Interviewer: This site on 3-dehydroquinate dehydratase from a Chloroflexota bacterium mixes greasy side chains, charged helices and an exposed strand edge. How does a minibinder satisfy all three?

The target: MSNNLEILIINGPNLNMLGKRETSIYGTRTLEQINSDLVKKVSEEKVNLAFFQSNHEGEILDFMHKSNNKIDGCIINAGALTHSSTALHDAIKSVDFPCVEVHMSNIYSRKEIWRQKSLIAPVVLGTVQGFGENSYEAAVKLIVKSIKD

The starting binder: SRFFQIFRDDPDYEEYNYVFTKPNENGKEIIYDVSIFKRKKDPDEKPYVFVKTSEGLLTIFRITPEEFEALQ

In silico complex, binder last:
């Protein structure tokens, strides 16, 4: 029987297009490549990672609710829902597992003021942003450490 | 994965399993173990798809009922 922590990684709208569109801006690496490398990078952390991506707010909400009482923590890059979804804010507040918010870029450096605000920041355990793919790795390591403390 | 096993043990879901092998961009053979969980009493609910690879990646997503029927 494994003592590994079960950590869910959620990627929101449009993150399925990483490496496929606007590669001069967002890079050439696909979400599958990023996720595969993350598994390797955290192999010593005694975690089981599961990856969920959806472009649909309701699917993300439903999956978070379905995960209640079943996982130990969640890492979420909510995409544009970060700036627009009070429903996601409420879901994160209501679930029984800690969530860590991630962004690959530093959202405070974005041109649009509305992209600089996170509706979910007040209800997550913490935020890691601005380190590209390393934001996910840091978030996994931090949430594992936080759960075990 | 505990999360995968919870779906497998849930009596409300029927599991459809497919295993295949496909080379990646470098020609390495990757084994894909795909489980689709469809709720027995709600034909409109989008099935859950779990894709496990031989490299240890577990990806979860949903498909439409129409997409599920196309796989049959």
């Amino acid at each position: 029987m494994s003592n590994n922590l079960e950590i869910l990684i959620i990627n929101g709208p449009n993150l399925n297009m990483l490496g496929k569109r606007e590669t001069s801006i967002y890079g050439t690496r696909t979400l599958e490549q990023i996720n595969s490398d993350l598994v390797k990078k955290v192999s010593e952390e005694k975690v089981n990672l599961a990856f969920f991506q959806s472009n649909h707010e309701g699917e993300i909400l439903d999956f978070m609710h379905k995960s209640n009482n079943k996982i130990d923590g969640c890492i979420i890059n909510a995409g544009a829902l970060t700036h627009s979804s009070t429903a996601l804010h409420d879901a994160i507040k209501s679930v029984d597992f800690p969530c860590v918010e991630v962004h690959m870029s530093n959202i405070y450096s974005r041109k649009e003021i509305w992209r600089q605000k996170s509706l979910i920041a007040p209800v997550v355990l913490g935020t890691v942003q601005g380190f590209g793919e390393n934001s996910y790795e840091a978030a996994v390591k931090l949430i594992v450490k936080s759960i075990k403390d | 994965s505990r999360f995968f096993q919870i779906f497998r043990d849930d009596p409300d879901y029927e599991e459809y399993n497919y295993v295949f092998t496909k080379p990646n961009e470098n020609g390495k053979e990757i084994i894909y173990d795909v489980s689709i969980f469809k709720r027995k009493k709600d034909p409109d609910e989008k099935p859950y798809v779990f894709v496990k690879t031989s490299e240890g990646l577990l990806t979860i997503f949903r498909i439409t009922p129409e997409e599920f029927e196309a796989l049959q």

Designer: It begins by pairing a strand with that edge and resting a helix alongside. All structures and binding effects here are computed predictions, not measurements.

Interviewer: What does the binder mutation Lys46Thr do?

Designer: It is inferior by the score. Lys46 forms a salt bridge with target Glu59, which the short, neutral threonine hardly reaches. Losing that charge pair probably explains the drop.

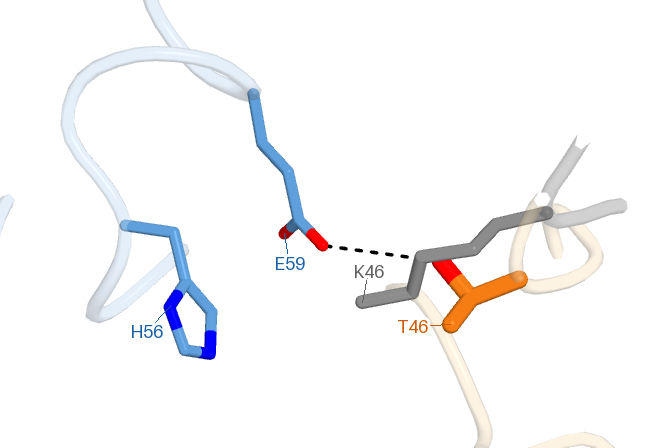
Binder Lys46Thr near target His56 and Glu59, with the old side chain gray, the new one orange and target residues blue. Throughout, dashed lines are the polar contacts of just the one model drawn; the text counts only contacts that most of the models share.

Interviewer: And Tyr48Ile with Leu58Tyr?

Designer: That candidate is far inferior, with no reliable placement on the target. In the baseline, Tyr48 lies against target Phe63 and Lys66, while Leu58 touches target Ala50 and pairs backbones with target Phe51. Either removing one ring or crowding in another could be responsible.

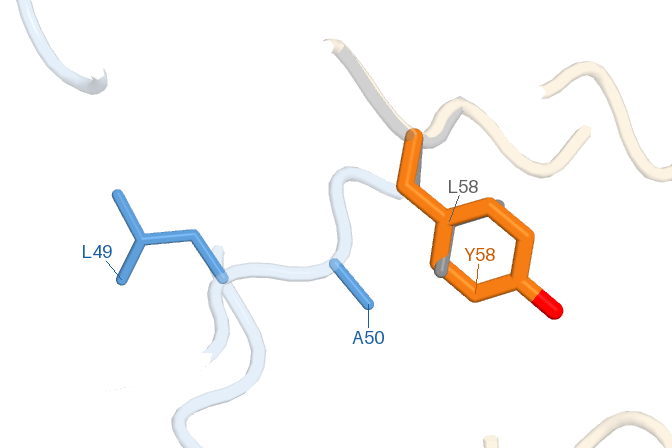
Binder Leu58Tyr near target Leu49 and Ala50.

Interviewer: How about Leu57Tyr with Phe61Leu?

Designer: The score rates them inferior. Tyrosine keeps leucine's contacts with target Ser36 and Phe51 but trades Asn35 for Val39. Binder position 61 loses its faint touch on target Gln53. Neither mutation can be blamed alone.

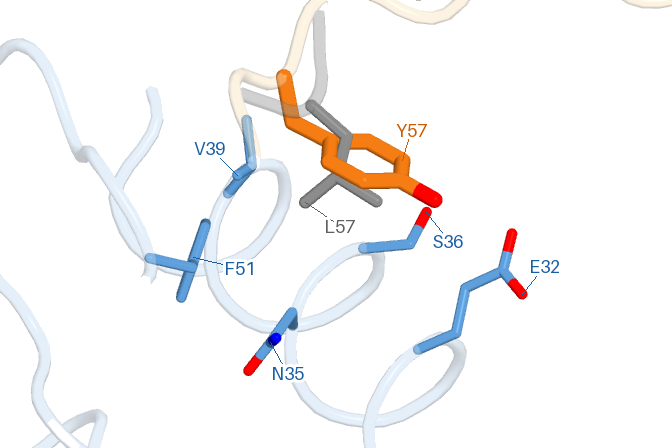
Binder Leu57Tyr among target Asn35, Ser36, Val39 and Phe51.

Interviewer: Leu57Thr with Ile60Phe?

Designer: Inferior by the score. Phe60 keeps the strand pairing and adds target Leu8, but Thr57 leaves target Phe51. Binder Glu55 gains a hydrogen bond to target Ser36, while binder Tyr48 and Leu58 lose packing against target Phe63 and Ala50. The larger ring may displace its neighbors.

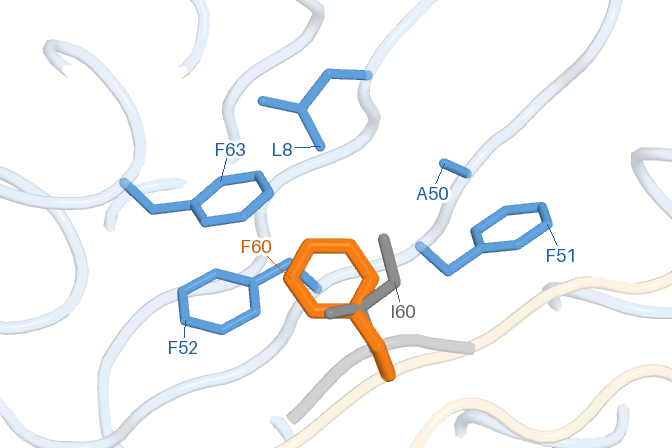
Binder Ile60Phe beside target Leu8, Phe51, Phe52 and Phe63.

Interviewer: What happens with Glu25Asp and Tyr48Arg?

Designer: The pair is far inferior, and its docking is uncertain. Glu25 only grazes target Gln33, whereas Tyr48 covers target Phe63 and Lys66. That makes the tyrosine's loss the likelier cause, though this candidate cannot separate them.

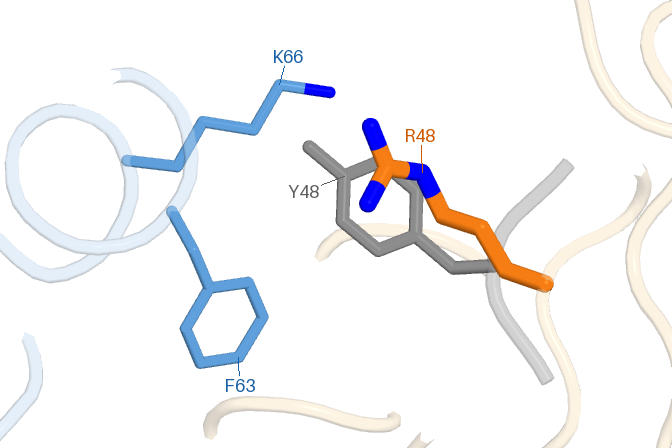
Binder Tyr48Arg near target Phe63 and Lys66.

Interviewer: And Phe3His with Tyr48Val?

Designer: Together they are inferior by the score. Phe3 nestles against target Phe63, Ser67 and Ile71. Histidine keeps Phe63, touches Leu8 and hydrogen-bonds to Ser67, but leaves Ile71. Val48 makes no lasting contact, and binder Arg2 loses its salt bridge to target Asp72. The new hydrogen bond apparently cannot cover those losses.

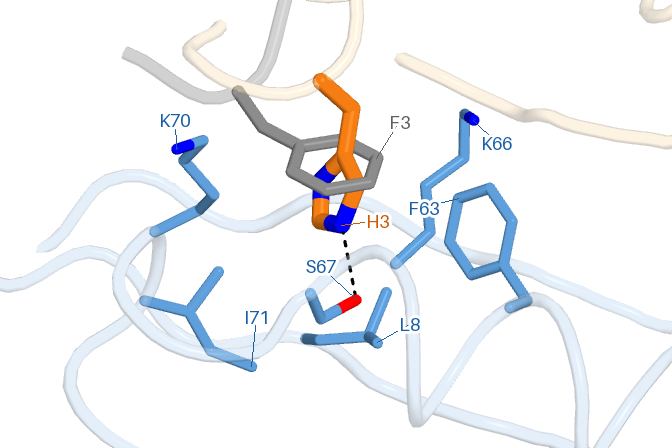
Binder Phe3His among target Leu8, Phe63, Ser67 and Ile71.

Interviewer: What about Tyr48Arg alone?

Designer: It is far inferior, again without a dependable binding position, so this mutation suffices for the damage. Tyrosine's ring plausibly suits both target Phe63 and the carbon chain of target Lys66, whose positive tip would repel arginine.

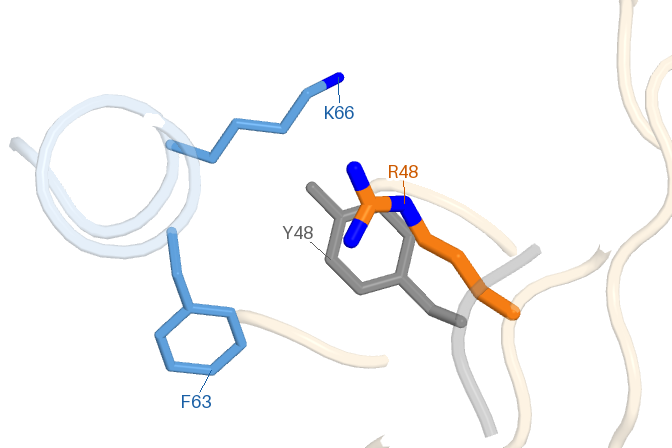
Binder Tyr48Arg beside target Phe63 and Lys66.

Interviewer: How do Ile6Met and Asp33Lys fare?

Designer: They are superior by the score, and both enter the baseline. Ile6 rests on target Lys70, and the longer methionine also reaches Lys66. Position 33 has no stable target contact either way. The gain could come from packing, altered binder charge or both.

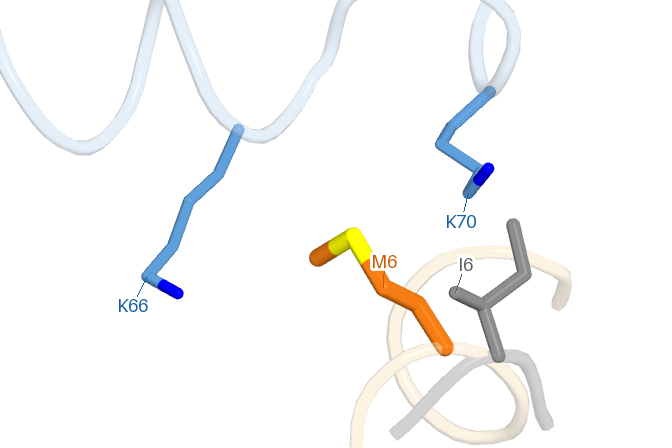
Binder Ile6Met beside target Lys66 and Lys70.

Interviewer: Ser1Lys with Phe3Trp?

Designer: By the score, far inferior. Position 1 only brushes target Glu6 either way. Tryptophan keeps this baseline's contacts with target Leu8, Ala50, Phe63, Ser67 and Ile71, and adds a hydrogen bond to Ser67. The contacts do not explain the drop, though its bulk may strain the fit.

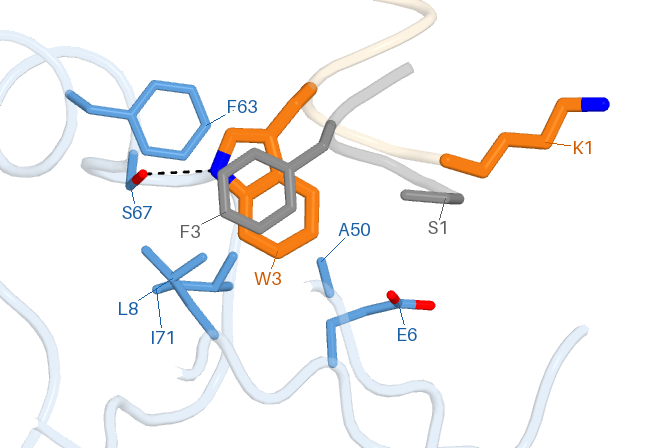
Binder Phe3Trp and Ser1Lys near target Glu6, Leu8, Phe63, Ser67 and Ile71.

Interviewer: And Ser1Arg with Gly56Phe?

Designer: This candidate is inferior. Before and after, position 1 scarcely meets target Glu6 and position 56 scarcely meets target Val39. The larger side chains gain no packing, and the loss has no clear explanation.

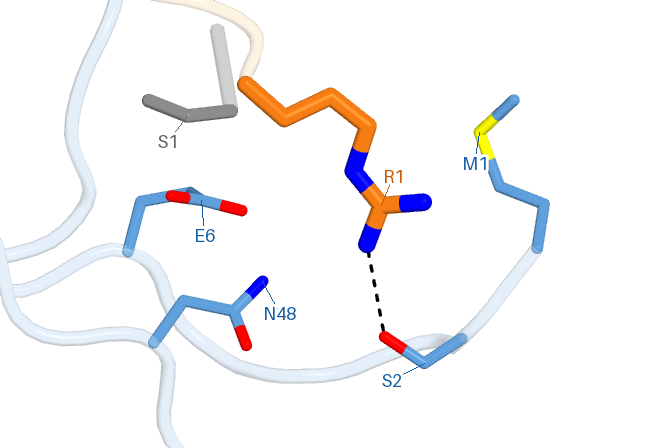
Binder Ser1Arg near target Met1, Ser2, Glu6 and Asn48.

Interviewer: What follows from Leu57Asn with Thr59Val?

Designer: A far inferior score. Asn57 hydrogen-bonds to target Ser36 but gives up Asn35 and Phe51, which Val59, like threonine, only skims. Binder Tyr13 gains contact with target Lys66, while binder Arg2 loses its bond to target Lys70's backbone. Uncovering Phe51 may contribute.

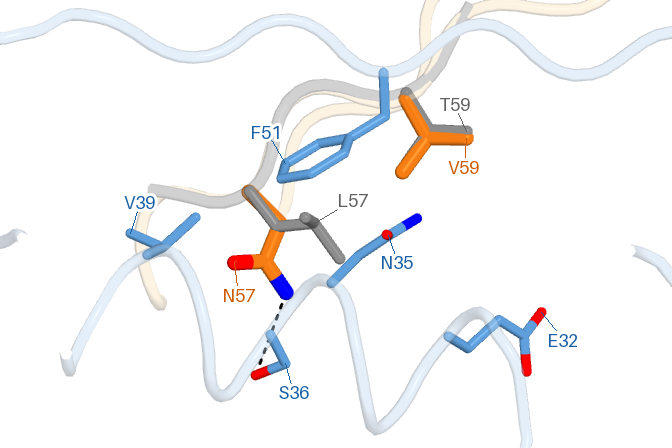
Binder Leu57Asn and Thr59Val near target Asn35, Ser36 and Phe51.

Interviewer: And Leu57Val?

Designer: It is about level by the score, so leucine stays. Valine loses target Asn35 but keeps Ser36 and Phe51, and binder Glu55 gains a hydrogen bond to Ser36. A modest nonpolar side chain against Phe51 seems sufficient.

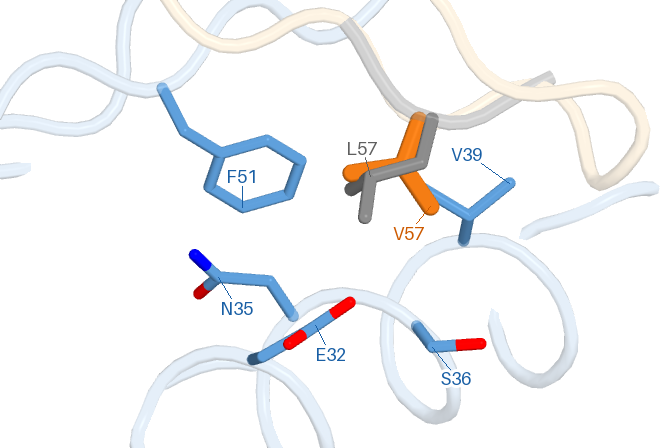
Binder Leu57Val beside target Asn35, Ser36 and Phe51.

Interviewer: Gly56Asn?

Designer: The score is essentially unchanged, and glycine remains. Both residues make only glancing contact with target Val39, so the amide seems to add little.

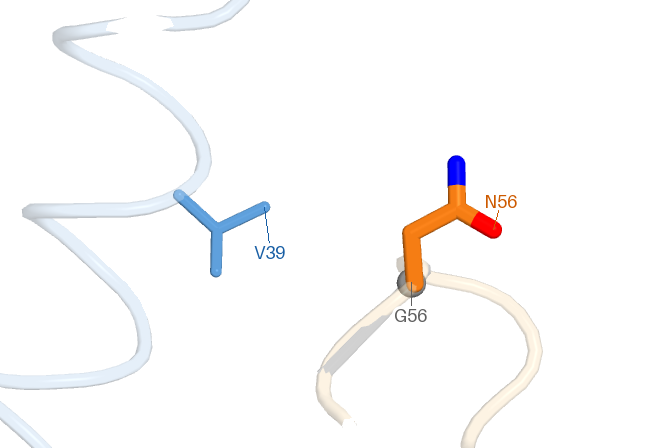
Binder Gly56Asn near target Val39.

Interviewer: What about Met6Ile with Thr59Glu?

Designer: This pair is superior by the score and becomes the baseline. The restored isoleucine keeps target Lys70 but drops Lys66. Where threonine skimmed target Phe51, the binder's new Glu59 hydrogen-bonds to target Asn35, despite lying near the like-charged target Glu32. That bond may help, but its effect is not isolated.

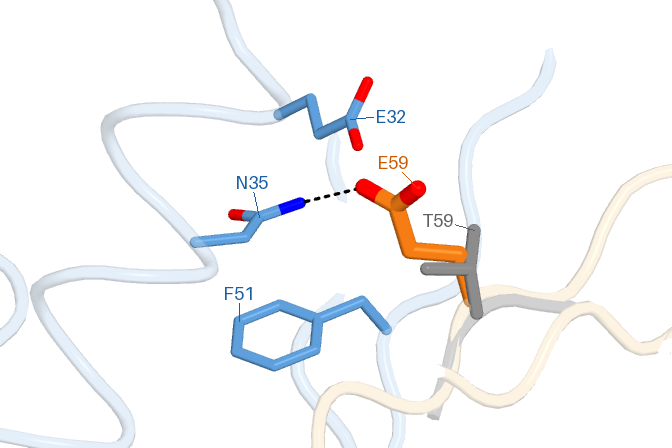
Binder Thr59Glu near target Glu32, Asn35 and Phe51.

Interviewer: And Val51Ser?

Designer: Superior by the score, so it carries forward. Neither residue holds a target contact, which suggests an indirect effect. Binder Phe3 shifts from target Phe63 and Ser67 toward Glu6 and Ile7. Binder Ser1 gains a hydrogen bond to target Glu6, while binder Glu25 loses one to target Gln33.

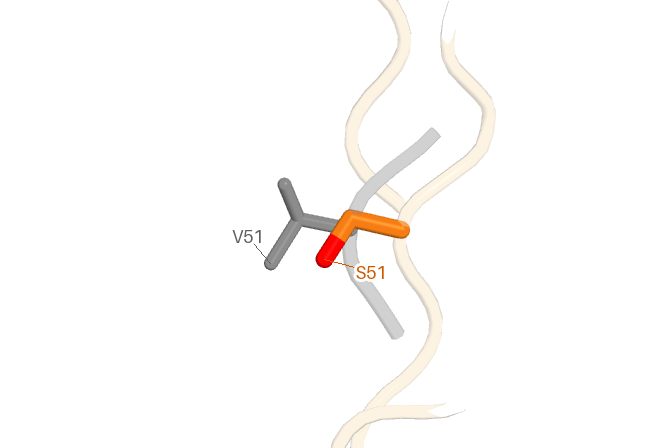
Binder Val51Ser, with no target residue close enough to draw.

Interviewer: How does Arg2Gln do?

Designer: It roughly ties, and arginine stays. Glutamine retains packing and a backbone hydrogen bond with target Glu6, but loses the bond to target Lys70 and the salt bridge to Asp72. Binder Phe3 leaves target Leu49, and binder Glu25 regains its bond to target Gln33. The salt bridge looks dispensable here.

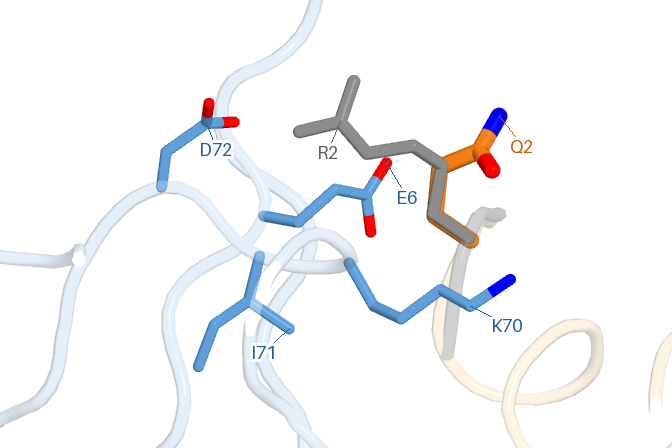
Binder Arg2Gln near target Glu6, Lys70 and Asp72.

Interviewer: And Ser54Asn?

Designer: The score is much the same, so serine remains. Neither loop residue steadily touches the target, and the return of binder Glu25's bond to target Gln33 brings no evident benefit.

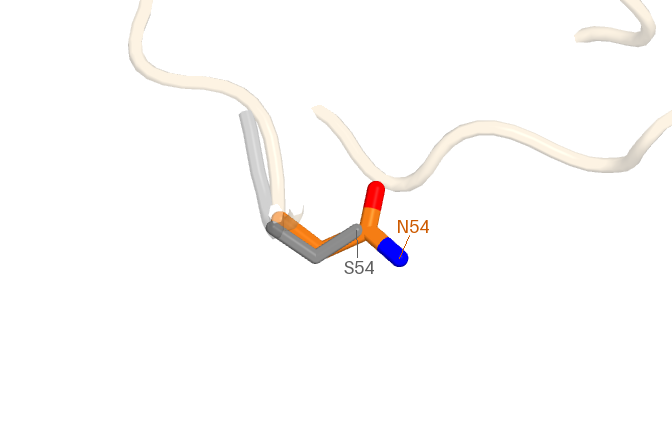
Binder Ser54Asn, with no target residue close enough to draw.

Interviewer: Which design is best overall?

Designer: The baseline carrying Asp33Lys, Val51Ser and Thr59Glu. It is far superior to the start by the score, with a confidently predicted interface.

Its sequence: SRFFQIFRDDPDYEEYNYVFTKPNENGKEIIYKVSIFKRKKDPDEKPYVFSKTSEGLLEIFRITPEEFEALQ

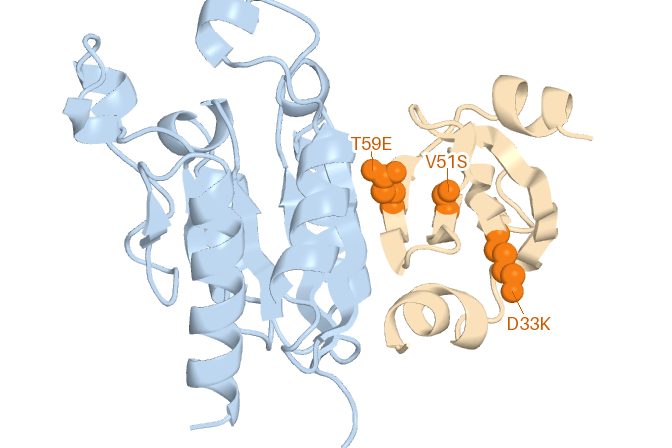
The final complex, target pale blue and binder pale orange, with side chains that differ from the start as orange spheres.

Interviewer: What does this target want from a binder?

Designer: The predictions favor binder Leu58 and Ile60 pairing backbones with target Phe51, with leucine or valine at binder position 57 against its ring. They favor binder Tyr48 over target Phe63 and Lys66, supported by binder Ile6 and Phe7, and binder Phe3 against target Leu8, Ala50 and Ile71. Around the rim, they favor binder Lys46 pairing with target Glu59. Within the binder, they favor serine at 51 and, less certainly, lysine at 33 and glutamate at 59.

The clearest things to avoid are arginine at binder position 48 and threonine at 46. Larger rings at 3, 57, 58 or 60, and small polar residues at 57, also fare poorly in the predictions, though only alongside other mutations.